The starting design is a 71-residue minibinder modelled against mycothiol acetyltransferase from Actinomycetes.

Target sequence: MVKEDRRRQVVIRRADHPGDLGWVVMAHGELYARQFGFTSDFEAIVAKIVADYAAKGSSATEAAWIAEADGERAGCVFLVAADQPGVAKLRVLLVTPAARGLGLGTRLVERSLAFAREAGYRRVTLWTTDQQVSARRIYEHFGFTLTDEAPHHGFGQDLVSETWDLDLGDIAG

Starting design: DDEVFMNIFDNPRYFILFLRAMQLAQKARRLLRRGGGSPEARREYRRLRRKVRAILRVLRRSFSRRSRRSR

The predicted pose of the binder on its target:
């Protein structure tokens, strides 16, 4: 029997349905337990972050999205205001293992950047590590550039944190 | 087709601690795969797991304190 390549139904939508924010917490808790053996302490951290976002709600300047594959939640991303005026942060990007190979990360980032432009941000920033190869390729695709890096030593292999930025241009002139 | 992960923290100190926890956890997993039978490997595995849990607890406490803002 030969397996056929199935066309998957992919939807990117706002994270505004009951259960969406809870799913974000659960997906992080489960993924990091599987990948890194993290305990419920990590899930509690994610729950607090999501709760803080939820207390503000969706607005003209902050939003979150869910990616669905075949009707199932499969990814998320948040775009929120940074402390610096006119700057947004891209955060909480996750695609589940079951939905790999569908381009969900790219589509989620694309949607969040479209929102950032509509909201009037002049720049989007994010933090990542030199070890997040697939995510870095997505950022490069959208024109993000590495603007800062810092090595961190002291527990074995060096770890390099990275700041990536995307200029959205001058909206107001 | 790697999994896509993003920083969930908005503070560089917390982000660095989180990256450290991931690095230690990955080291512990390698020990489990390669040498999980030896007493030395098991002791080192447990040490690394304890460090990961300690970092996560520090991060968790930092977020809990932010939720206690007075009215």
């Amino acid at each position: 029997m030969v397996k056929e390549d199935r066309r998957r139904q992919v939807v990117i939508r706002r994270a505004d349905h009951p259960g969406d924010l809870g799913w974000v917490v659960m997906a992080h808790g489960e993924l990091y337990a599987r990948q890194f053996g993290f305990t419920s302490d990590f899930e509690a951290i994610v729950a607090k972050i999501v709760a803080d976002y939820a207390a503000k709600g969706s607005s003209a300047t902050e939003a979150a999205w869910i990616a669905e594959a075949d009707g199932e939640r499969a990814g998320c991303v948040f775009l929120v205001a940074a402390d610096q005026p006119g700057v947004a942060k891209l955060r909480v990007l996750l695609v589940t293992p079951a939905a790999r190979g569908l381009g969900l990360g790219t589509r989620l980032v694309e949607r969040s950047l479209a929102f950032a432009r509509e909201a009037g941000y002049r720049r989007v920033t994010l933090w990542t590590t030199d070890q997040q190869v697939s995510a870095r390729r997505i950022y490069e695709h959208f024109g993000f550039t590495l603007t800062d890096e810092a090595p961190h030593h002291g527990f074995g292999q060096d770890l390099v944190s990275e700041t990536w930025d995307l200029d959205l241009g001058d909206i107001a002139g | 087709d790697d999994e896509v992960f993003m920083n969930i923290f908005d503070n560089p100190r917390y982000f660095i601690l989180f990256l450290r926890a991931m690095q230690l956890a990955q080291k512990a997993r390698r020990l489990l795969r390669r040498g999980g039978g030896s007493p030395e490997a098991r002791r080192e595995y447990r040490r690394l797991r304890r460090k990961v849990r300690a970092i996560l607890r520090v991060l968790r406490r930092s977020f809990s304190r932010r939720s206690r803002r007075s009215r």

The binder sits on the target through a leading loop and two helices. In the loop, N7 makes a backbone hydrogen bond with target V92, while I8 lies against target F42, I49 and V92. The first helix presents F15 to target W127, and F18 and M22 to an aromatic patch around target Y32 and F38. The second follows the target helix bearing D41, I45 and K48, with binder R57 and R60 forming salt bridges to D41.

All structures and binding effects described here come from computation, not from measurement.

## Step 1: positions 6 and 20

For M6W+R20N, the predicted binding verdict is neutral. Binder M6 only grazes the target, whereas tryptophan reaches target Y32, F36 and Q132. N20 keeps the arginine's contact with target F155 and adds a hydrogen bond to H152. Binder M22 loses target Y32, which may offset these gains, and the starting design remains the running best.

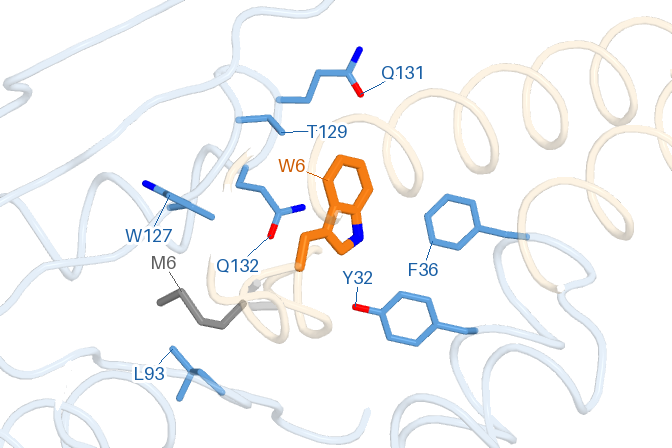
M6W near target Y32, F36 and Q132, with the old side chain gray, the new one orange and target residues blue. Here and below, any dashes link polar atoms that lie close in one sampled model; some don't hold up in repeat predictions, and the text doesn't count them.

## Step 2: positions 3, 15 and 60

If E3Q+F15H+R60Q is applied, binding is expected to stay flat. Q3 makes a backbone hydrogen bond with target V95, where glutamate had no steady partner. H15 keeps target W127 and bonds to the T128 backbone but loses S161. Q60 gives up the salt bridge to target D41 and retains only I45. Gains and losses may cancel, and the set is dropped.

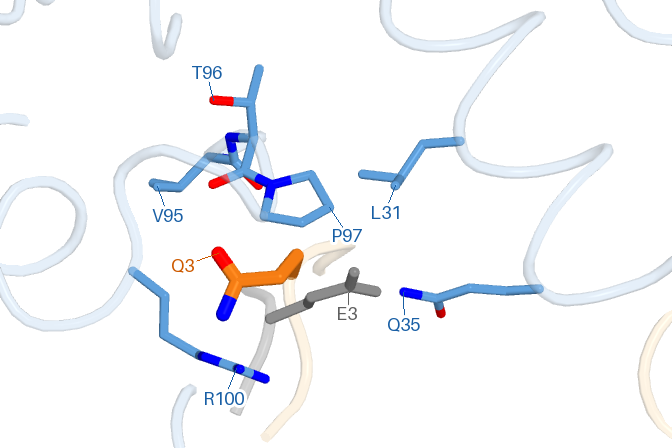
E3Q beside target V95, T96 and P97.

## Step 3: positions 7 and 18

N7R+F18W is a predicted loser for binding, by a wide margin. The variant has no reliable placement, so its contacts are unknown. In the running best, N7 bonds to the target V92 backbone and F18 fits among target Y32, F38 and F42. Either larger side chain could crowd its site, and neither is kept.

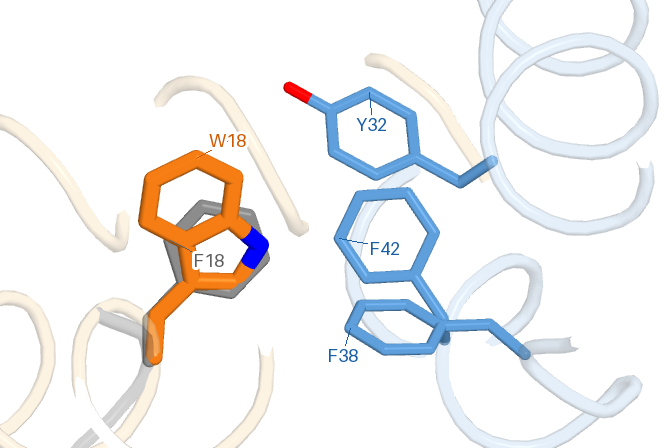
F18W, laid onto the earlier design's pose, with target Y32, F38 and F42.

## Step 4: position 5

F5I gives no real change in predicted binding. The phenylalanine only skims the target, while isoleucine rests against target Y32 and makes a backbone hydrogen bond to Q132. These contacts apparently add little, and F5 stays.

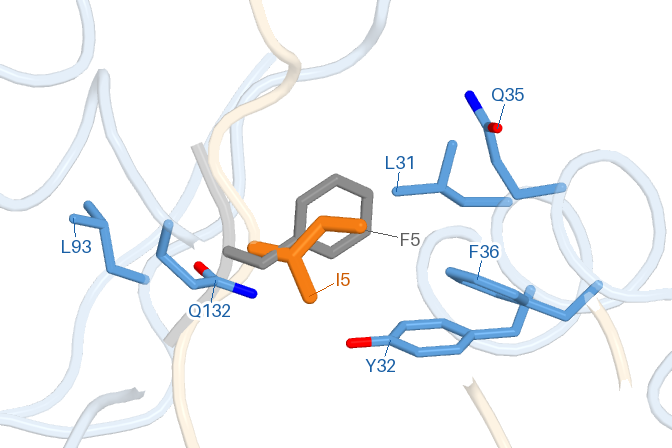
F5I near target Y32, L93 and Q132.

## Step 5: positions 10 and 12

Looking at D10W+P12T, the computed verdict is strongly unfavorable, and the pose is uncertain. Binder D10 previously hovered near target K89 and R91, with P12 against target W127. Exchanging an acid for a bulky ring beside basic residues may be costly, though the threonine could also contribute. Both are discarded.

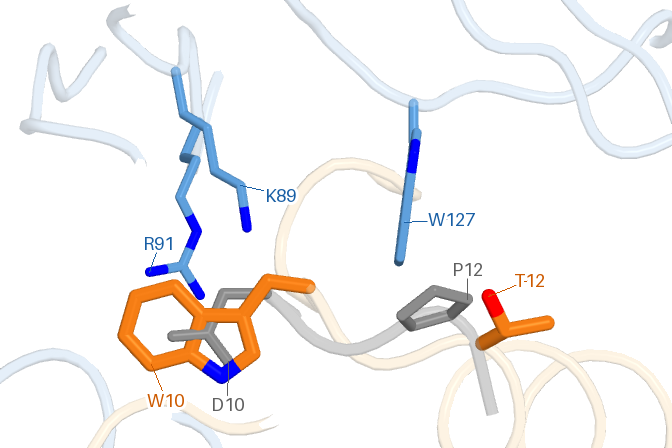
D10W+P12T with target K89, R91 and W127.

## Step 6: position 56

With L56F applied, predicted binding holds about level. The ring keeps leucine's contacts with target F38 and F42 and extends to D41 and I45. Elsewhere, binder I8 loses target V92 and M22 loses Y32, so the broader contact may come at a price. The running best is unchanged.

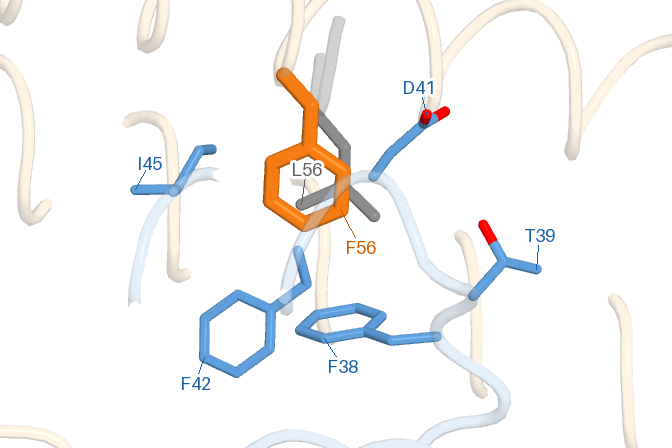
L56F among target F38, D41, F42 and I45.

## Step 7: position 60

R60L is a predicted winner for binding. Leucine gives up the salt bridge to target D41, keeps A44 and I45, and adds K48. A nonpolar side chain plausibly suits this surface, formed by alanine, isoleucine and the hydrocarbon stem of lysine. Farther away, binder D10 gains a salt bridge with target R91. This variant becomes the running best.

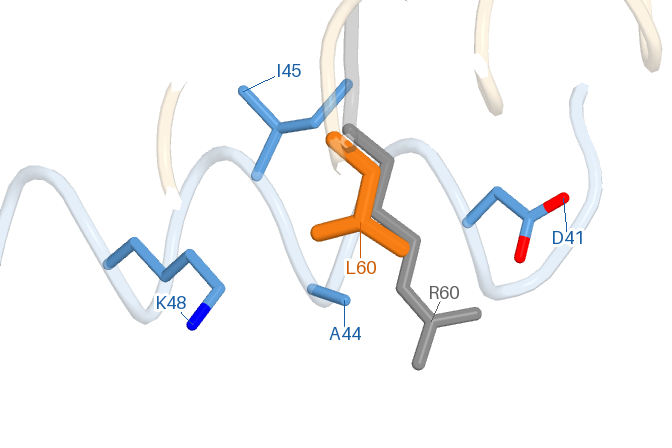
R60L beside target D41, A44, I45 and K48.

## Step 8: position 63

F63Q leaves modelled binding about where it was. Glutamine still touches target K48 and I49 but loses I45. Binder L59 and L60 also cover that isoleucine, which may make the ring dispensable. The substitution is not carried forward.

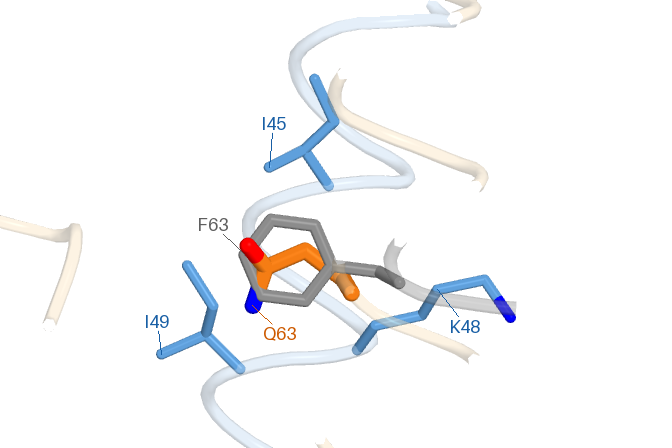
F63Q with target I45, K48 and I49.

## Step 9: positions 7 and 10

For N7D+D10Y, the predicted verdict is unfavorable. D7 forms a salt bridge with target K89 but loses the asparagine's hydrogen bonds to the L90 and V92 backbone. Y10 makes only glancing contact and forfeits the bridge to target R91. The new charge pair seems a poor exchange for these anchors, and the variant is rejected.

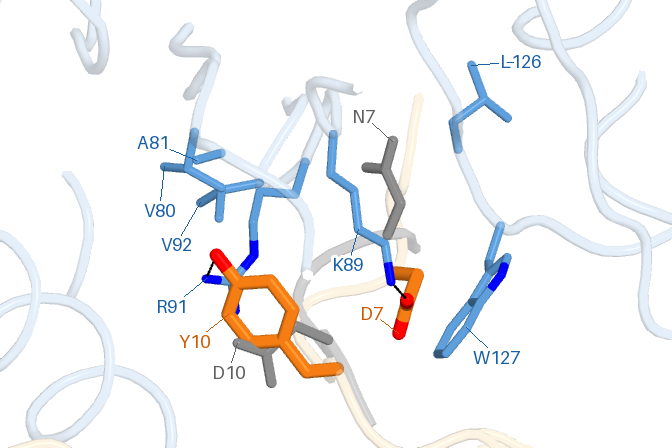
N7D+D10Y near target K89, R91, V92 and W127.

## Step 10: positions 5, 9 and 60

If F5P+F9Q+L60A is applied, binding is expected to fall sharply, and no dependable pose emerges. In the running best, F5 lies along target L93, L94 and V95, while F9 and L60 both touch target I45. Stripping nonpolar bulk from all these sites is a plausible cause, and proline also restricts the loop backbone. None is retained.

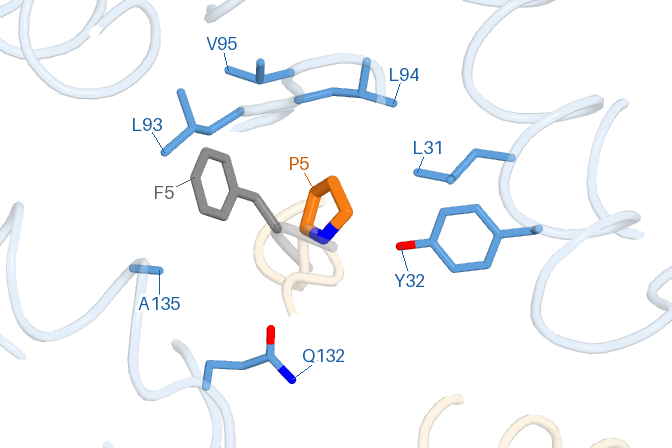
F5P near target Y32, L93, L94 and V95.

## Step 11: positions 21, 24 and 60

A21G+L24M+L60I is predicted to lose ground. Glycine nearly gives up alanine's contact with target F38 and may loosen the helix, while M24 meets target F155 as leucine did. I60 touches target D41 and I45 but misses A44 and K48. Side-chain shape may therefore matter at position 60, although this set does not isolate it. The running best stands.

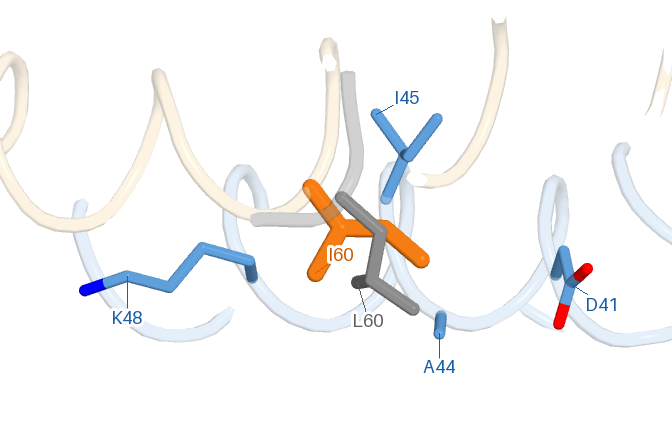
L60I beside target D41, A44, I45 and K48.

## Step 12: positions 23 and 25

Q23N+A25F yields a much worse predicted binder. Q23 bonds to the backbone of target H152 and Q157, whereas the shorter asparagine keeps only a contact with L159. F25 spreads from target F36 onto Q35 and G37. Lost reach at position 23, crowding at 25, or both could account for the drop, and the pair is set aside.

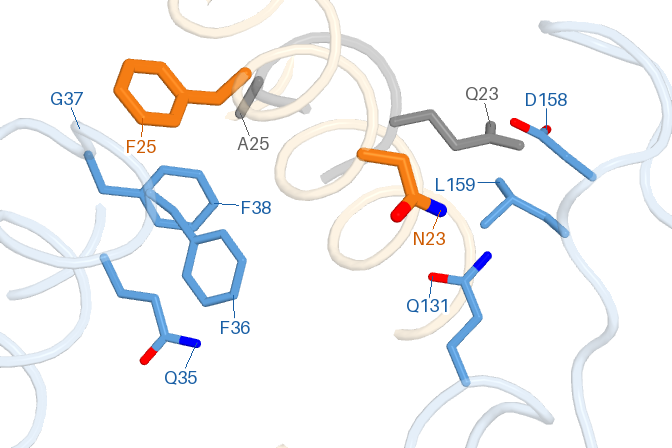
Q23N+A25F near target Q35, F36, G37 and L159.

## Step 13: positions 6 and 60

Looking at M6E+L60R, the modelled verdict is unfavorable. Methionine touches target T129 and Q132, while glutamate keeps Q132 and forms hydrogen bonds with L93, T128 and Y139. R60 restores the bridge to target D41 and loses K48. Reversing step 7 probably contributes, and partly burying an acid may add a cost. M6 and L60 remain.

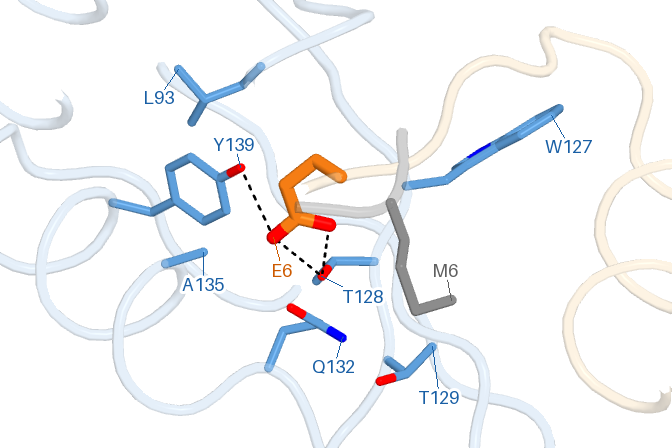
M6E among target L93, T128, Q132 and Y139.

## Step 14: positions 10, 11 and 56

With D10W+N11Y+L56Y applied, predicted binding drops steeply. W10 spreads over target V80, A82, K89 and R91 but cannot form aspartate's salt bridge. Y11 bonds to target D83, where asparagine only brushed W127. Y56 touches target D41 and I45 but leaves F38 and F42. The new contacts apparently cannot replace the lost charge pair and aromatic partners, and the set is dropped.

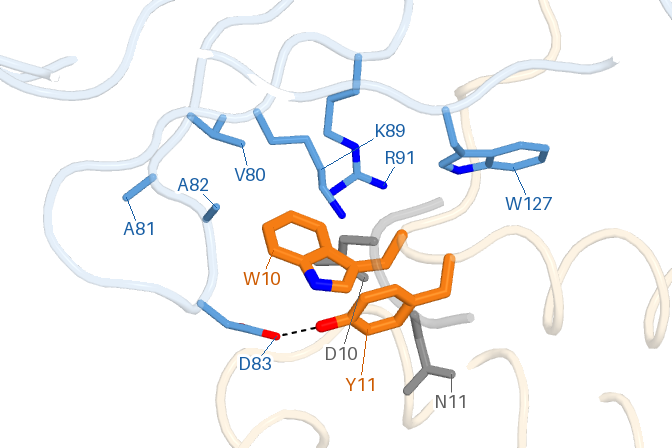
D10W+N11Y near target V80, D83, K89 and R91.

## Step 15: positions 9, 67 and 71

F9S+S67A+R71W comes out as a loser for predicted binding. Serine loses the phenylalanine's contact with target I45, and neighboring binder residues N7 and I8 both lose their hold on target V92. Positions 67 and 71 have no lasting target contact before or after, so F9S is the likeliest cause. The running best is unchanged.

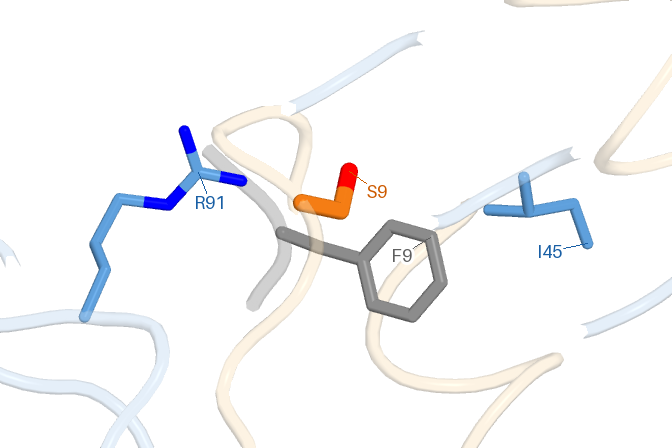
F9S with target I45 and R91.

## Step 16: positions 8 and 29

I8L+R29Q gives a better predicted binder. Leucine keeps isoleucine's contacts with target F42, I49, R91 and V92 and also reaches H28, suggesting a closer fit to this largely nonpolar pocket. Q29 rests against target F36, where arginine bonded to the Q35 backbone. The two effects cannot be separated, and both substitutions enter the running best.

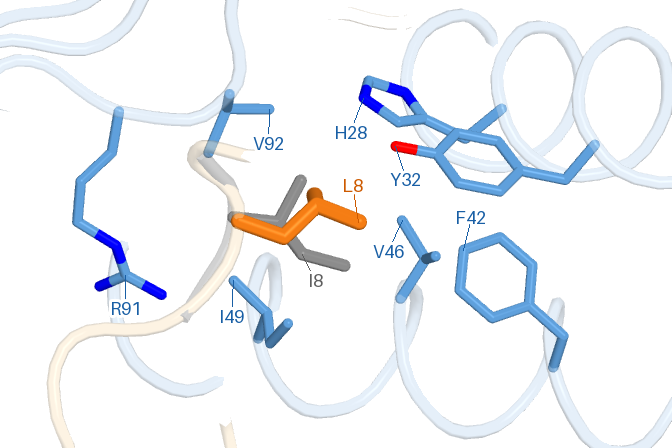
I8L among target H28, F42, I49 and V92.

## Step 17: positions 2, 12 and 56

For D2S+P12K+L56F, the predicted verdict is favorable. S2 loses aspartate's hydrogen bonds to the target V133 and S134 backbone, and K12 touches target W127 as proline did. F56 keeps target F38, F42 and I45 and adds D41, while binder R53 and R57 lose their bridges to that aspartate. These contacts do not readily explain the gain, especially as L56F alone is neutral in step 6. All three are carried forward.

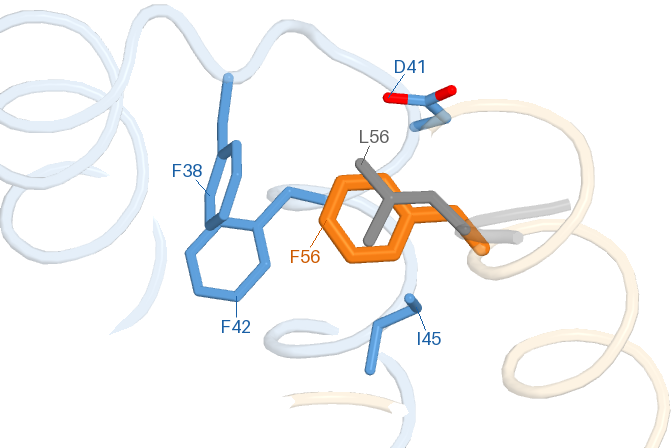
L56F among target F38, D41, F42 and I45.

## The resulting design

The best design overall carries D2S+I8L+P12K+R29Q+L56F+R60L. Its predicted binding is far better than that of the start, and its interface is modelled with confidence.

Final design: DSEVFMNLFDNKRYFILFLRAMQLAQKAQRLLRRGGGSPEARREYRRLRRKVRAIFRVLLRSFSRRSRRSR

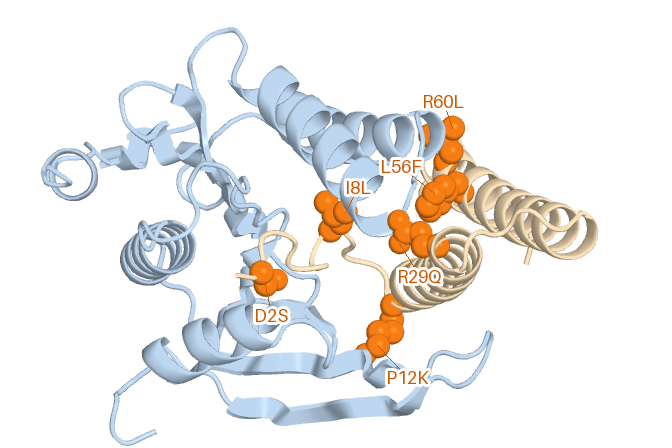
The whole final complex, with the target pale blue, the binder pale orange and side chains that differ from the start as orange spheres.

## What the target wants

In the binder's leading loop, the predictions favor asparagine at 7 for backbone hydrogen bonds around target V92, leucine at 8 for the pocket lined by H28, F42 and I49, and phenylalanine at 9 against I45. Aspartate at 10 pairs with target R91.

On the first helix, the favored design places a ring at 15 against target W127 and phenylalanine at 18 among Y32, F38 and F42. It keeps glutamine at 23, long enough to reach the target H152 and Q157 backbone, and a small residue at 25. On the second helix, leucine or phenylalanine at 56 covers target F38 and F42, and leucine at 60 spans A44, I45 and K48. Salt bridges to target D41 appear dispensable, and position 63 tolerates glutamine.

The predictions argue against charged residues at 7, polar residues at 9, aromatic residues at 10, added bulk at 18 or 25, a shorter side chain at 23 and tyrosine at 56. These cautions come from combined substitutions, so individual blame remains uncertain. Only the preference for leucine over arginine at 60 rests on an improvement from a single substitution.